Side-chain replacements in a minibinder against a DUF5615 domain

The target was a bacterial DUF5615 domain-containing protein, possibly just one domain of it. Every structure and binding outcome here was computed, and nothing was measured.

Target sequence: MRDLELRDAEDPEIFEAAKDQKAIVMTKDSDFVDLVERLGSPPQIIWLTCGNTSNAKLREILSETLPKALKILATGETLVEISGD

Starting design, a 94-residue minibinder: GNVIIFIIDLKKLRENPKEVIEELIEAVEEMMKKNKNTLLIKFTDEGEDGADSAAEALYILLSAIEEYENDNKKAVDIEVDGGRVRISVKKKKQ

The binder's second strand paired with the target backbone at Ile24 and Met26, and its fourth strand paired at Glu81 and Ser83. Its second helix rested against target Met26, Leu48, Arg59 and Leu62, while its third lay along target Pro67, Leu70, Lys71 and Ala74. Salt bridges supplemented this largely nonpolar packing. Each candidate was made from the best design so far, and its replacements were kept only if predicted binding improved.

Candidate 1. Introduced into the binder, N37A/A55R improved the predicted affinity. Ala55, in the third helix, had made no steady contact. Arg55 reached target Ala74 and Gly76 and hydrogen-bonded with the backbone at Gln44, Ala74 and Thr75, as suits a long side chain rich in donors. In the second strand, Ala37 gave up the asparagine's hydrogen bonds with target Thr27 and Lys28. The arginine was the more plausible source of the gain, although neither replacement was tested alone. Both were carried forward.

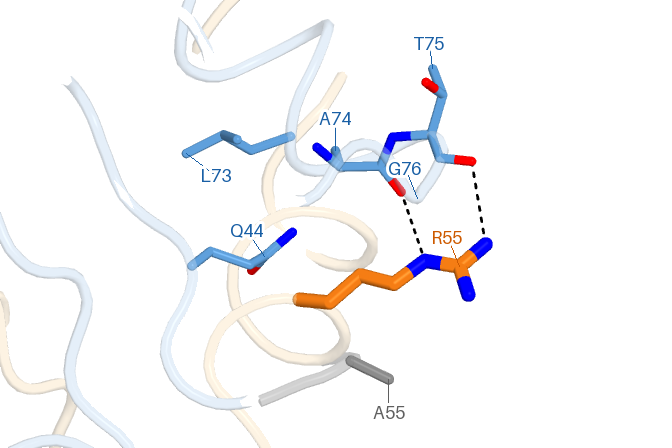
A55R near target Gln44, Ala74, Thr75 and Gly76, with the old binder laid onto the new pose, the old side chain gray, the new one orange and target residues blue. Here and below, any dashes link polar atoms that lie close in one sampled model; the text goes by what most predictions agree on, which may be fewer bonds.

Candidate 2. L40F/N72R yielded a binder predicted to grip the target about as firmly as the best design so far. In the second strand, Leu40 had touched target Val25, whereas Phe40 also covered Ile14, Ala17, Ala18, Gln21 and Ala23. Loop residue Asn72 had no steady partner, but Arg72 formed a salt bridge with target Glu64. The added contacts brought no net gain, and the pair was not kept.

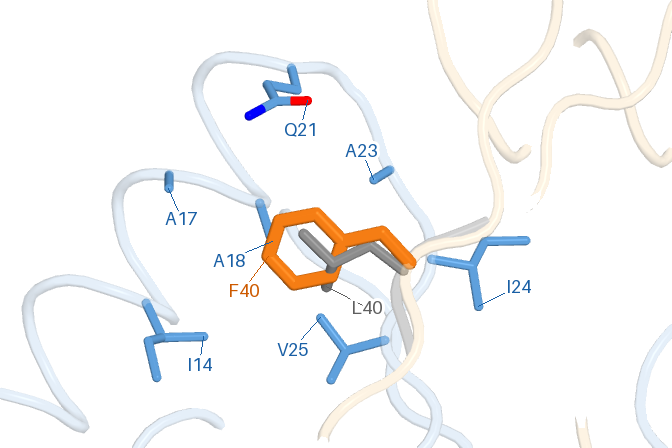
L40F beside target Ile14, Ala17, Ala18, Gln21, Ala23 and Val25.

Candidate 3. For L40F alone, the predicted outcome was binding on par with the best design so far. The ring again spread across the mostly nonpolar patch between target Ile14 and Val25, while binder Val28 lost touch with target Leu48. The patch apparently had room for an aromatic group without rewarding it.

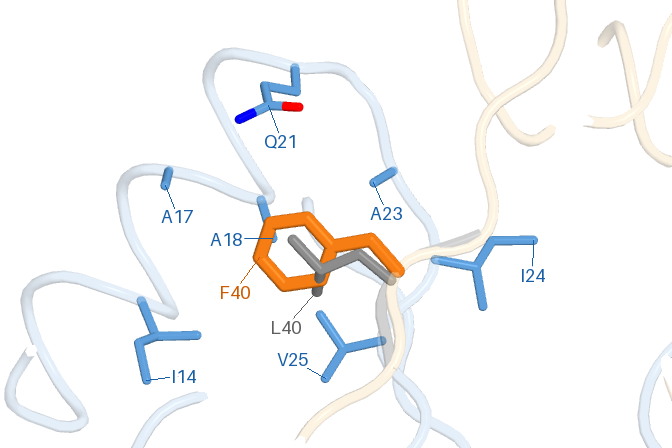
L40F with target Ile14, Ala18, Gln21 and Val25.

Candidate 4. With L40M in the binder, the predicted affinity was conserved. The flexible methionine exchanged leucine's contact with target Val25 for Ile14, Ala17, Ala18 and Ala23. Three differently shaped hydrophobic residues had now served about equally, suggesting a tolerant site, and Leu40 stayed.

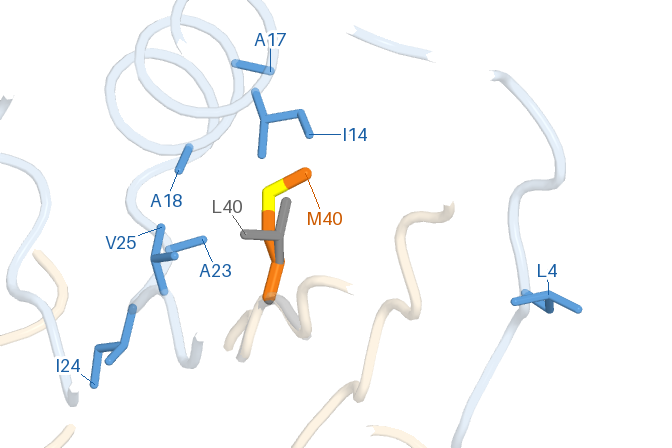
L40M among target Ile14, Ala17, Ala18 and Ala23.

Candidate 5. K42R gave a binder expected to hold the target about as firmly as the best design so far. Lys42, in the second strand, had hydrogen-bonded to target Gln21, whereas Arg42 simply lay against it. The charge was preserved, and that particular hydrogen bond seemed dispensable.

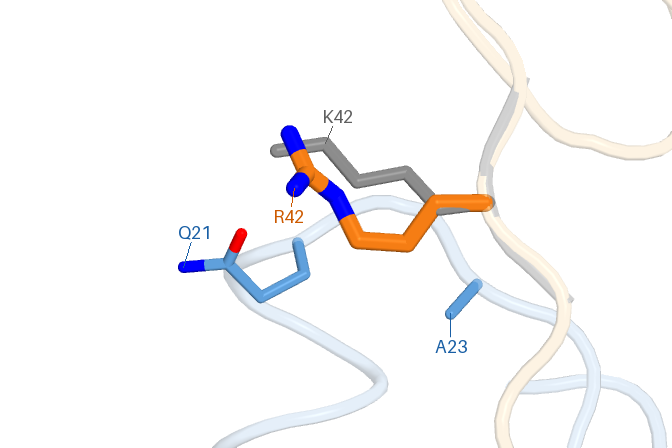
K42R next to target Gln21 and Ala23.

Candidate 6. Variant E69L/K74R was predicted to bind more loosely than the best design so far. Glu69, in the third helix, had formed salt bridges with target Lys68 and Lys71. Leu69 still touched Pro67 and Lys68 but could not pair with a charge. In the following loop, Arg74 rested on target Glu64 as the lysine had. The lost salt bridges were the likelier cause, though the replacements were not separated.

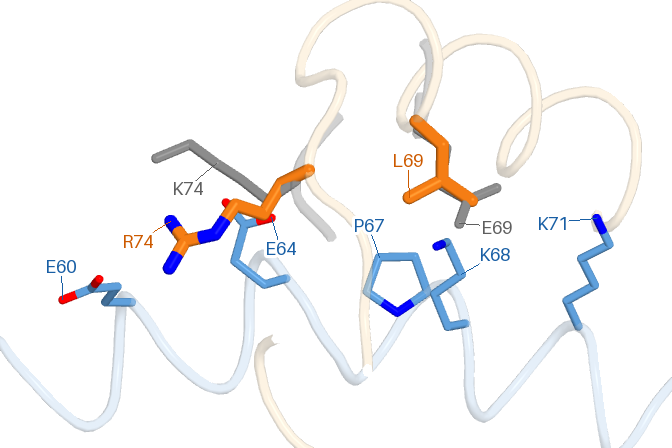
E69L/K74R with target Glu60, Glu64, Pro67, Lys68 and Lys71.

Candidate 7. Introduced together, K42R/V89F compromised the predicted affinity. Arg42 again lay against target Gln21. In the fourth strand, Val89 had packed against target Ile61 and Glu64, and Phe89 added Glu60 and a backbone hydrogen bond with Ser83. Elsewhere, binder Arg55 lost its hold on target Ala74 and Thr75. Since K42R alone had been neutral, suspicion fell on the phenylalanine.

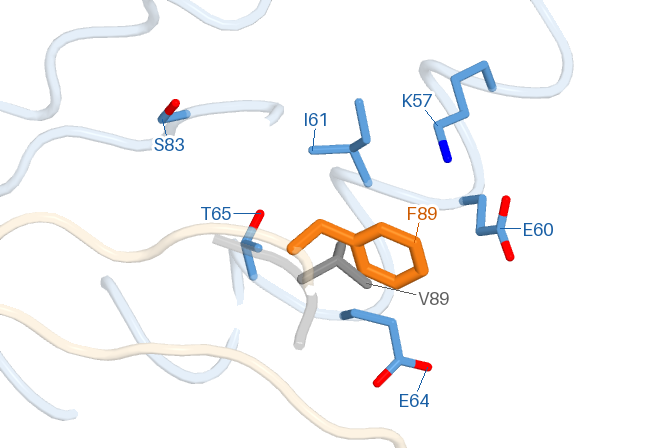
V89F near target Glu60, Ile61, Glu64 and Ser83.

Candidate 8. V28T yielded a binder whose predicted grip matched that of the best design so far. Val28, in the second helix, had touched target Met26, Leu48 and Leu62, and Thr28 retained all but Leu48. Threonine's similar branched shape probably let this nonpolar site tolerate a hydroxyl. With nothing gained, valine remained.

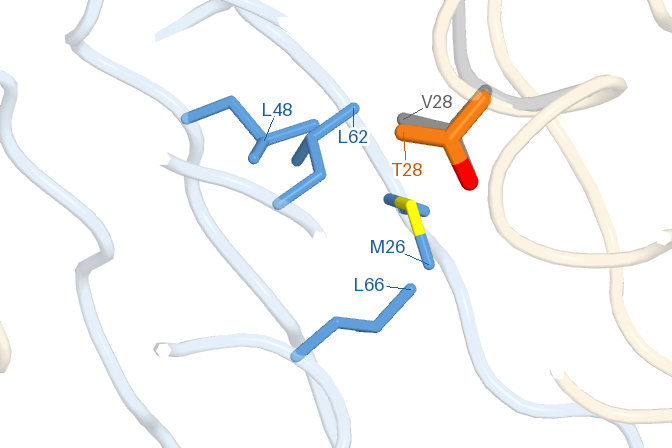
V28T among target Met26, Leu48 and Leu62.

Candidate 9. For L62E/S88N, the computed outcome was looser binding than in the best design so far. Binder Leu62, in the third helix, had packed against target Lys71 and Ala74, but the glutamate only grazed Lys71 and formed no salt bridge. In the fourth strand, Asn88 kept serine's contact with target Ser83 and added a hydrogen bond to the Asp85 backbone. The lost hydrophobic packing may have outweighed that addition.

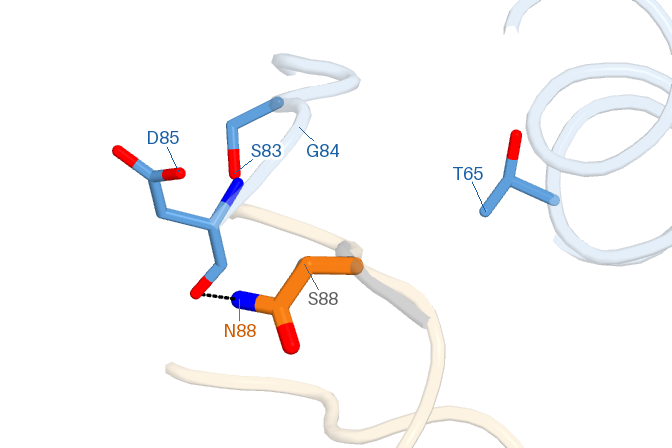
S88N beside target Ser83 and Asp85.

Candidate 10. Placed in the binder, I65M/K74V lowered the predicted affinity. Ile65, in the third helix, had touched target Pro67 and Lys71, and Met65 kept only Pro67. Val74 reached target Glu60 as well as Glu64, but lacked lysine's positive charge to complement them. Either replacement, or both, could have been responsible.

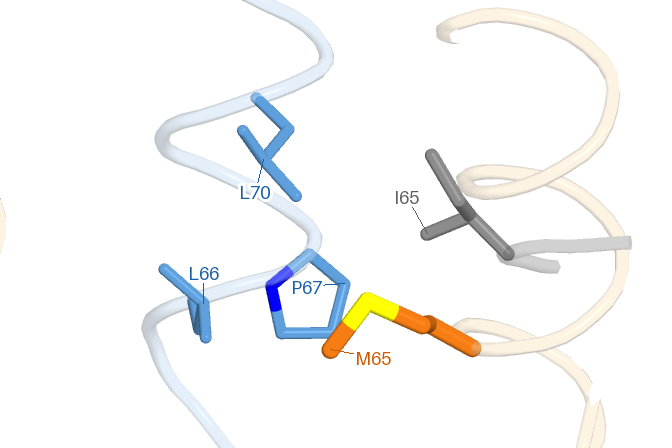
I65M near target Leu66, Pro67 and Leu70, with the old binder laid onto the new pose.

Candidate 11. N72R yielded a binder predicted to grip the target more firmly than the best design so far. Where asparagine had no steady contact, Arg72 lay against target Glu64. Nearby, binder Lys74 gained a salt bridge with target Glu60 and a backbone hydrogen bond with Glu64. A more positive loop plausibly suited this acidic face, although the contacts did not explain why N72R had brought no gain alongside L40F. It was carried forward with N37A/A55R.

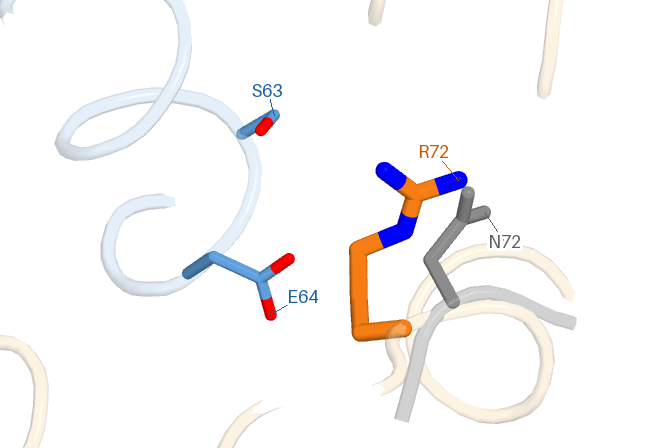
N72R beside target Ser63 and Glu64.

Candidate 12. For V89F alone, the prediction was far looser binding than in the best design so far. Beyond valine's partners, target Ile61 and Glu64, the ring reached Lys57 and Glu60, and the backbone bonded with Ser83. Yet binder Arg55 lost target Ala74, and binder Glu66 lost target Lys71. The bulky ring may have shifted how the binder sat, at a cost to distant contacts.

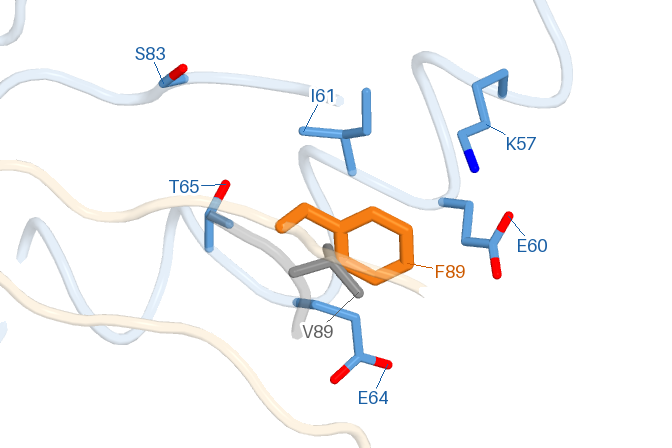
V89F against target Lys57, Glu60, Ile61 and Glu64.

Candidate 13. Introduced into the third helix, A54P compromised the predicted affinity. Pro54 kept alanine's contact with target Ile24 and added Lys22, but binder Lys74 lost its packing against target Glu60 and its backbone hydrogen bond with Glu64. Proline restricts the backbone and lacks an amide hydrogen, so it may have disturbed the helix.

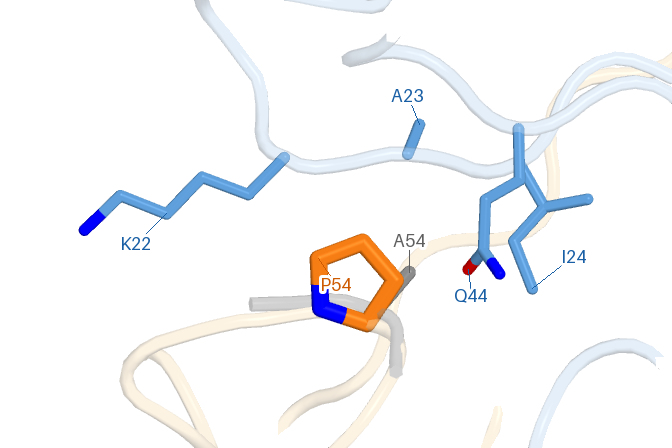
A54P next to target Lys22 and Ile24.

Candidate 14. G83K/V89F gave a binder predicted to grip far less firmly than the best design so far. Loop residue Gly83 had no steady contact, and Lys83 only brushed target Leu79. Phe89 again extended to target Lys57 and Glu60. Binder Arg55 kept its contacts this time, so their loss could not be the whole explanation for phenylalanine's poor showing.

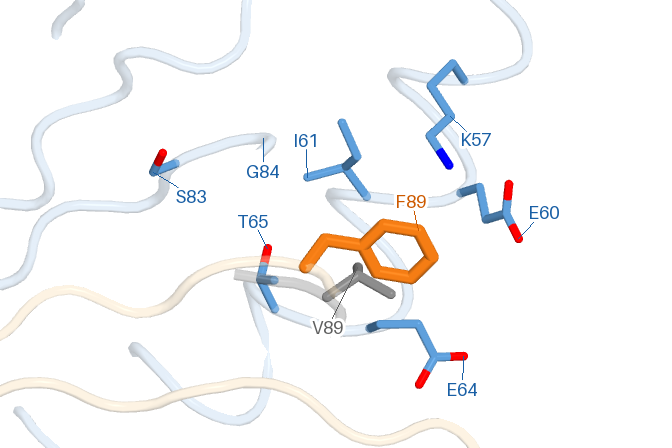
V89F with target Lys57, Glu60, Ile61, Glu64 and Ser83.

Candidate 15. Variant V28T/L61F was computed to bind more loosely than the best design so far. Thr28 again lost target Leu48. Position 61, in the binder's third helix, made no steady target contact as either leucine or phenylalanine. Because V28T had been neutral earlier, the larger ring may have upset the binder's own packing, but the contacts did not establish this.

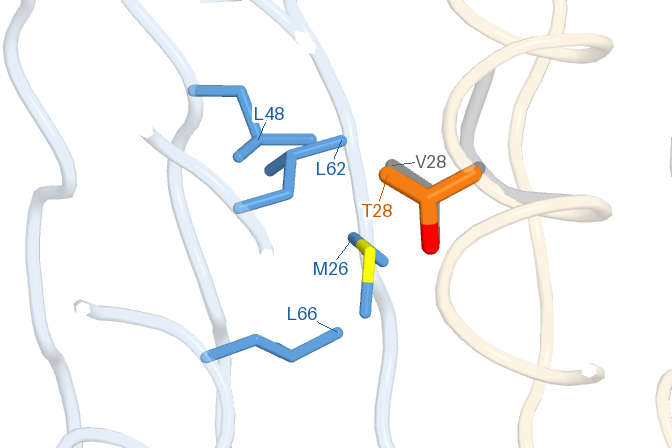
V28T near target Met26, Leu48 and Leu62.

Candidate 16. With L40F/A75R in the binder, the predicted affinity fell. Phe40 added target Ile14, Ala17 and Ala23 to leucine's Ala18 and Val25, while loop position 75 had no steady partner before or after. Binder Arg72 lost target Glu64, and binder Arg55 lost its packing against target Ala74 and Gly76. The new arginine may have unsettled its loop, though L40F was never tested alone with Arg72 already in the best design.

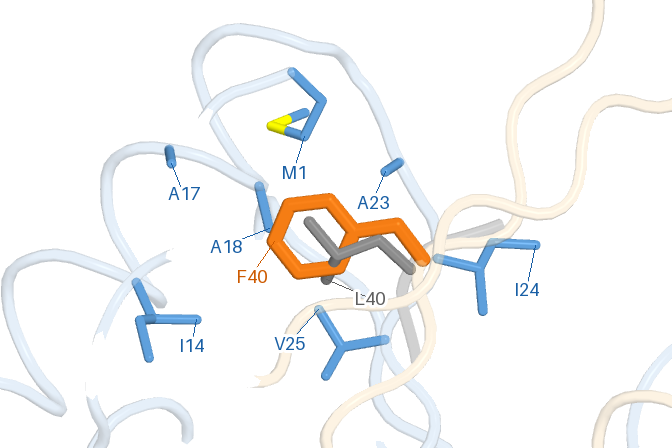
L40F among target Ile14, Ala17, Ala18, Ala23 and Val25.

Candidate 17. L40F/V80R yielded a binder expected to hold the target less firmly than the best design so far. Phe40 covered its usual patch, including target Gln21. In the third strand, neither Val80 nor Arg80 made steady target contact. Replacing a strand-favoring valine may have had an indirect cost, since binder Arg55 and Lys74 lost hydrogen bonds with target Ala74 and Glu64, respectively.

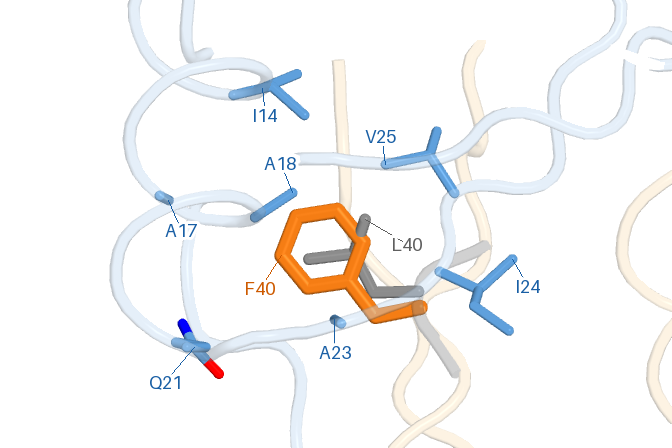
L40F beside target Ile14, Ala18, Gln21 and Val25.

Candidate 18. For L40F/V89F, the predicted outcome was far looser binding than in the best design so far. Both rings touched more than the residues they replaced, Phe40 around target Ile14 and Phe89 at target Lys57 and Glu60. Meanwhile, binder Ala54 lost target Ile24, and binder Arg55 lost target Ala74. The result resembled V89F alone, with no sign of rescue by L40F.

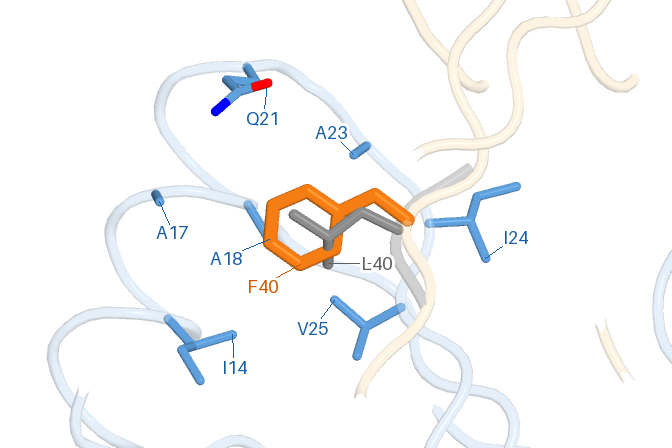
L40F with target Ile14, Ala17, Ala18, Gln21, Ala23 and Val25.

Candidate 19. Introduced into the binder, I25M/G83K reduced the predicted affinity. Met25, in the second helix, touched target Arg59, Leu62 and Ser63 just as isoleucine had, and Lys83 again only skimmed target Leu79. Binder Leu58 lost its packing against target Leu73, as did binder Lys74 against target Glu60. These changes did not reveal which replacement was responsible.

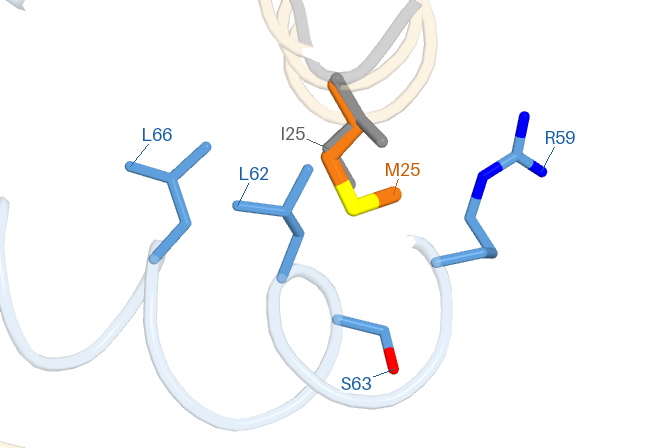
I25M against target Arg59, Leu62 and Ser63.

The best design overall was candidate 11, carrying N37A/A55R/N72R. It was predicted to bind far better than the starting design, with a confidently modelled interface.

Final sequence: GNVIIFIIDLKKLRENPKEVIEELIEAVEEMMKKNKATLLIKFTDEGEDGADSAREALYILLSAIEEYENDRKKAVDIEVDGGRVRISVKKKKQ

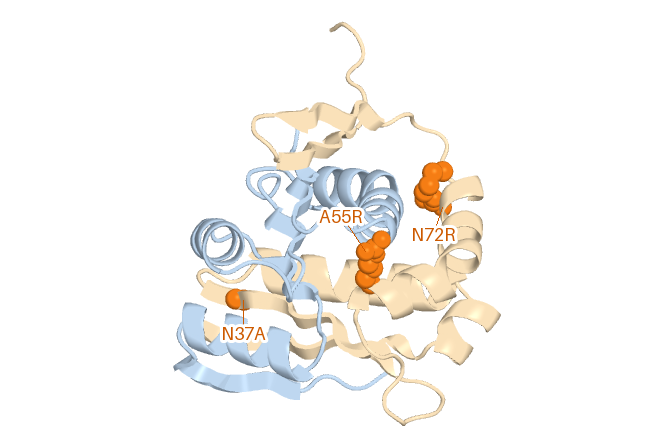
The whole final complex, with the target pale blue, the binder pale orange and the side chains that differ from the start as orange spheres.

The predictions favored a binder that kept its strands paired with the target, through binder Leu39 and Ile41 on one side and Val85 and Ile87 on the other. Nonpolar side chains at binder positions 25, 28, 32, 58, 62, 65 and 87 supplied much of the packing. Around them, the favored design had Arg55, introduced along with Ala37, bonding to the target backbone at Ala74 and Thr75. It also presented positive Arg72 and Lys74 to target Glu60 and Glu64, and negative Glu69 to target Lys68 and Lys71. Position 40 tolerated leucine, methionine or phenylalanine, position 42 lysine or arginine, and position 28 valine or threonine.

The predictions argued most strongly against phenylalanine at binder position 89, where the compact valine was preferred, and also against proline at 54. Evidence from paired replacements cautioned against removing the charges at 69 and 74, putting a charge at 62, or enlarging residues that made no steady target contact unless they could reach a partner. Touching more of the target was not enough to improve predicted binding.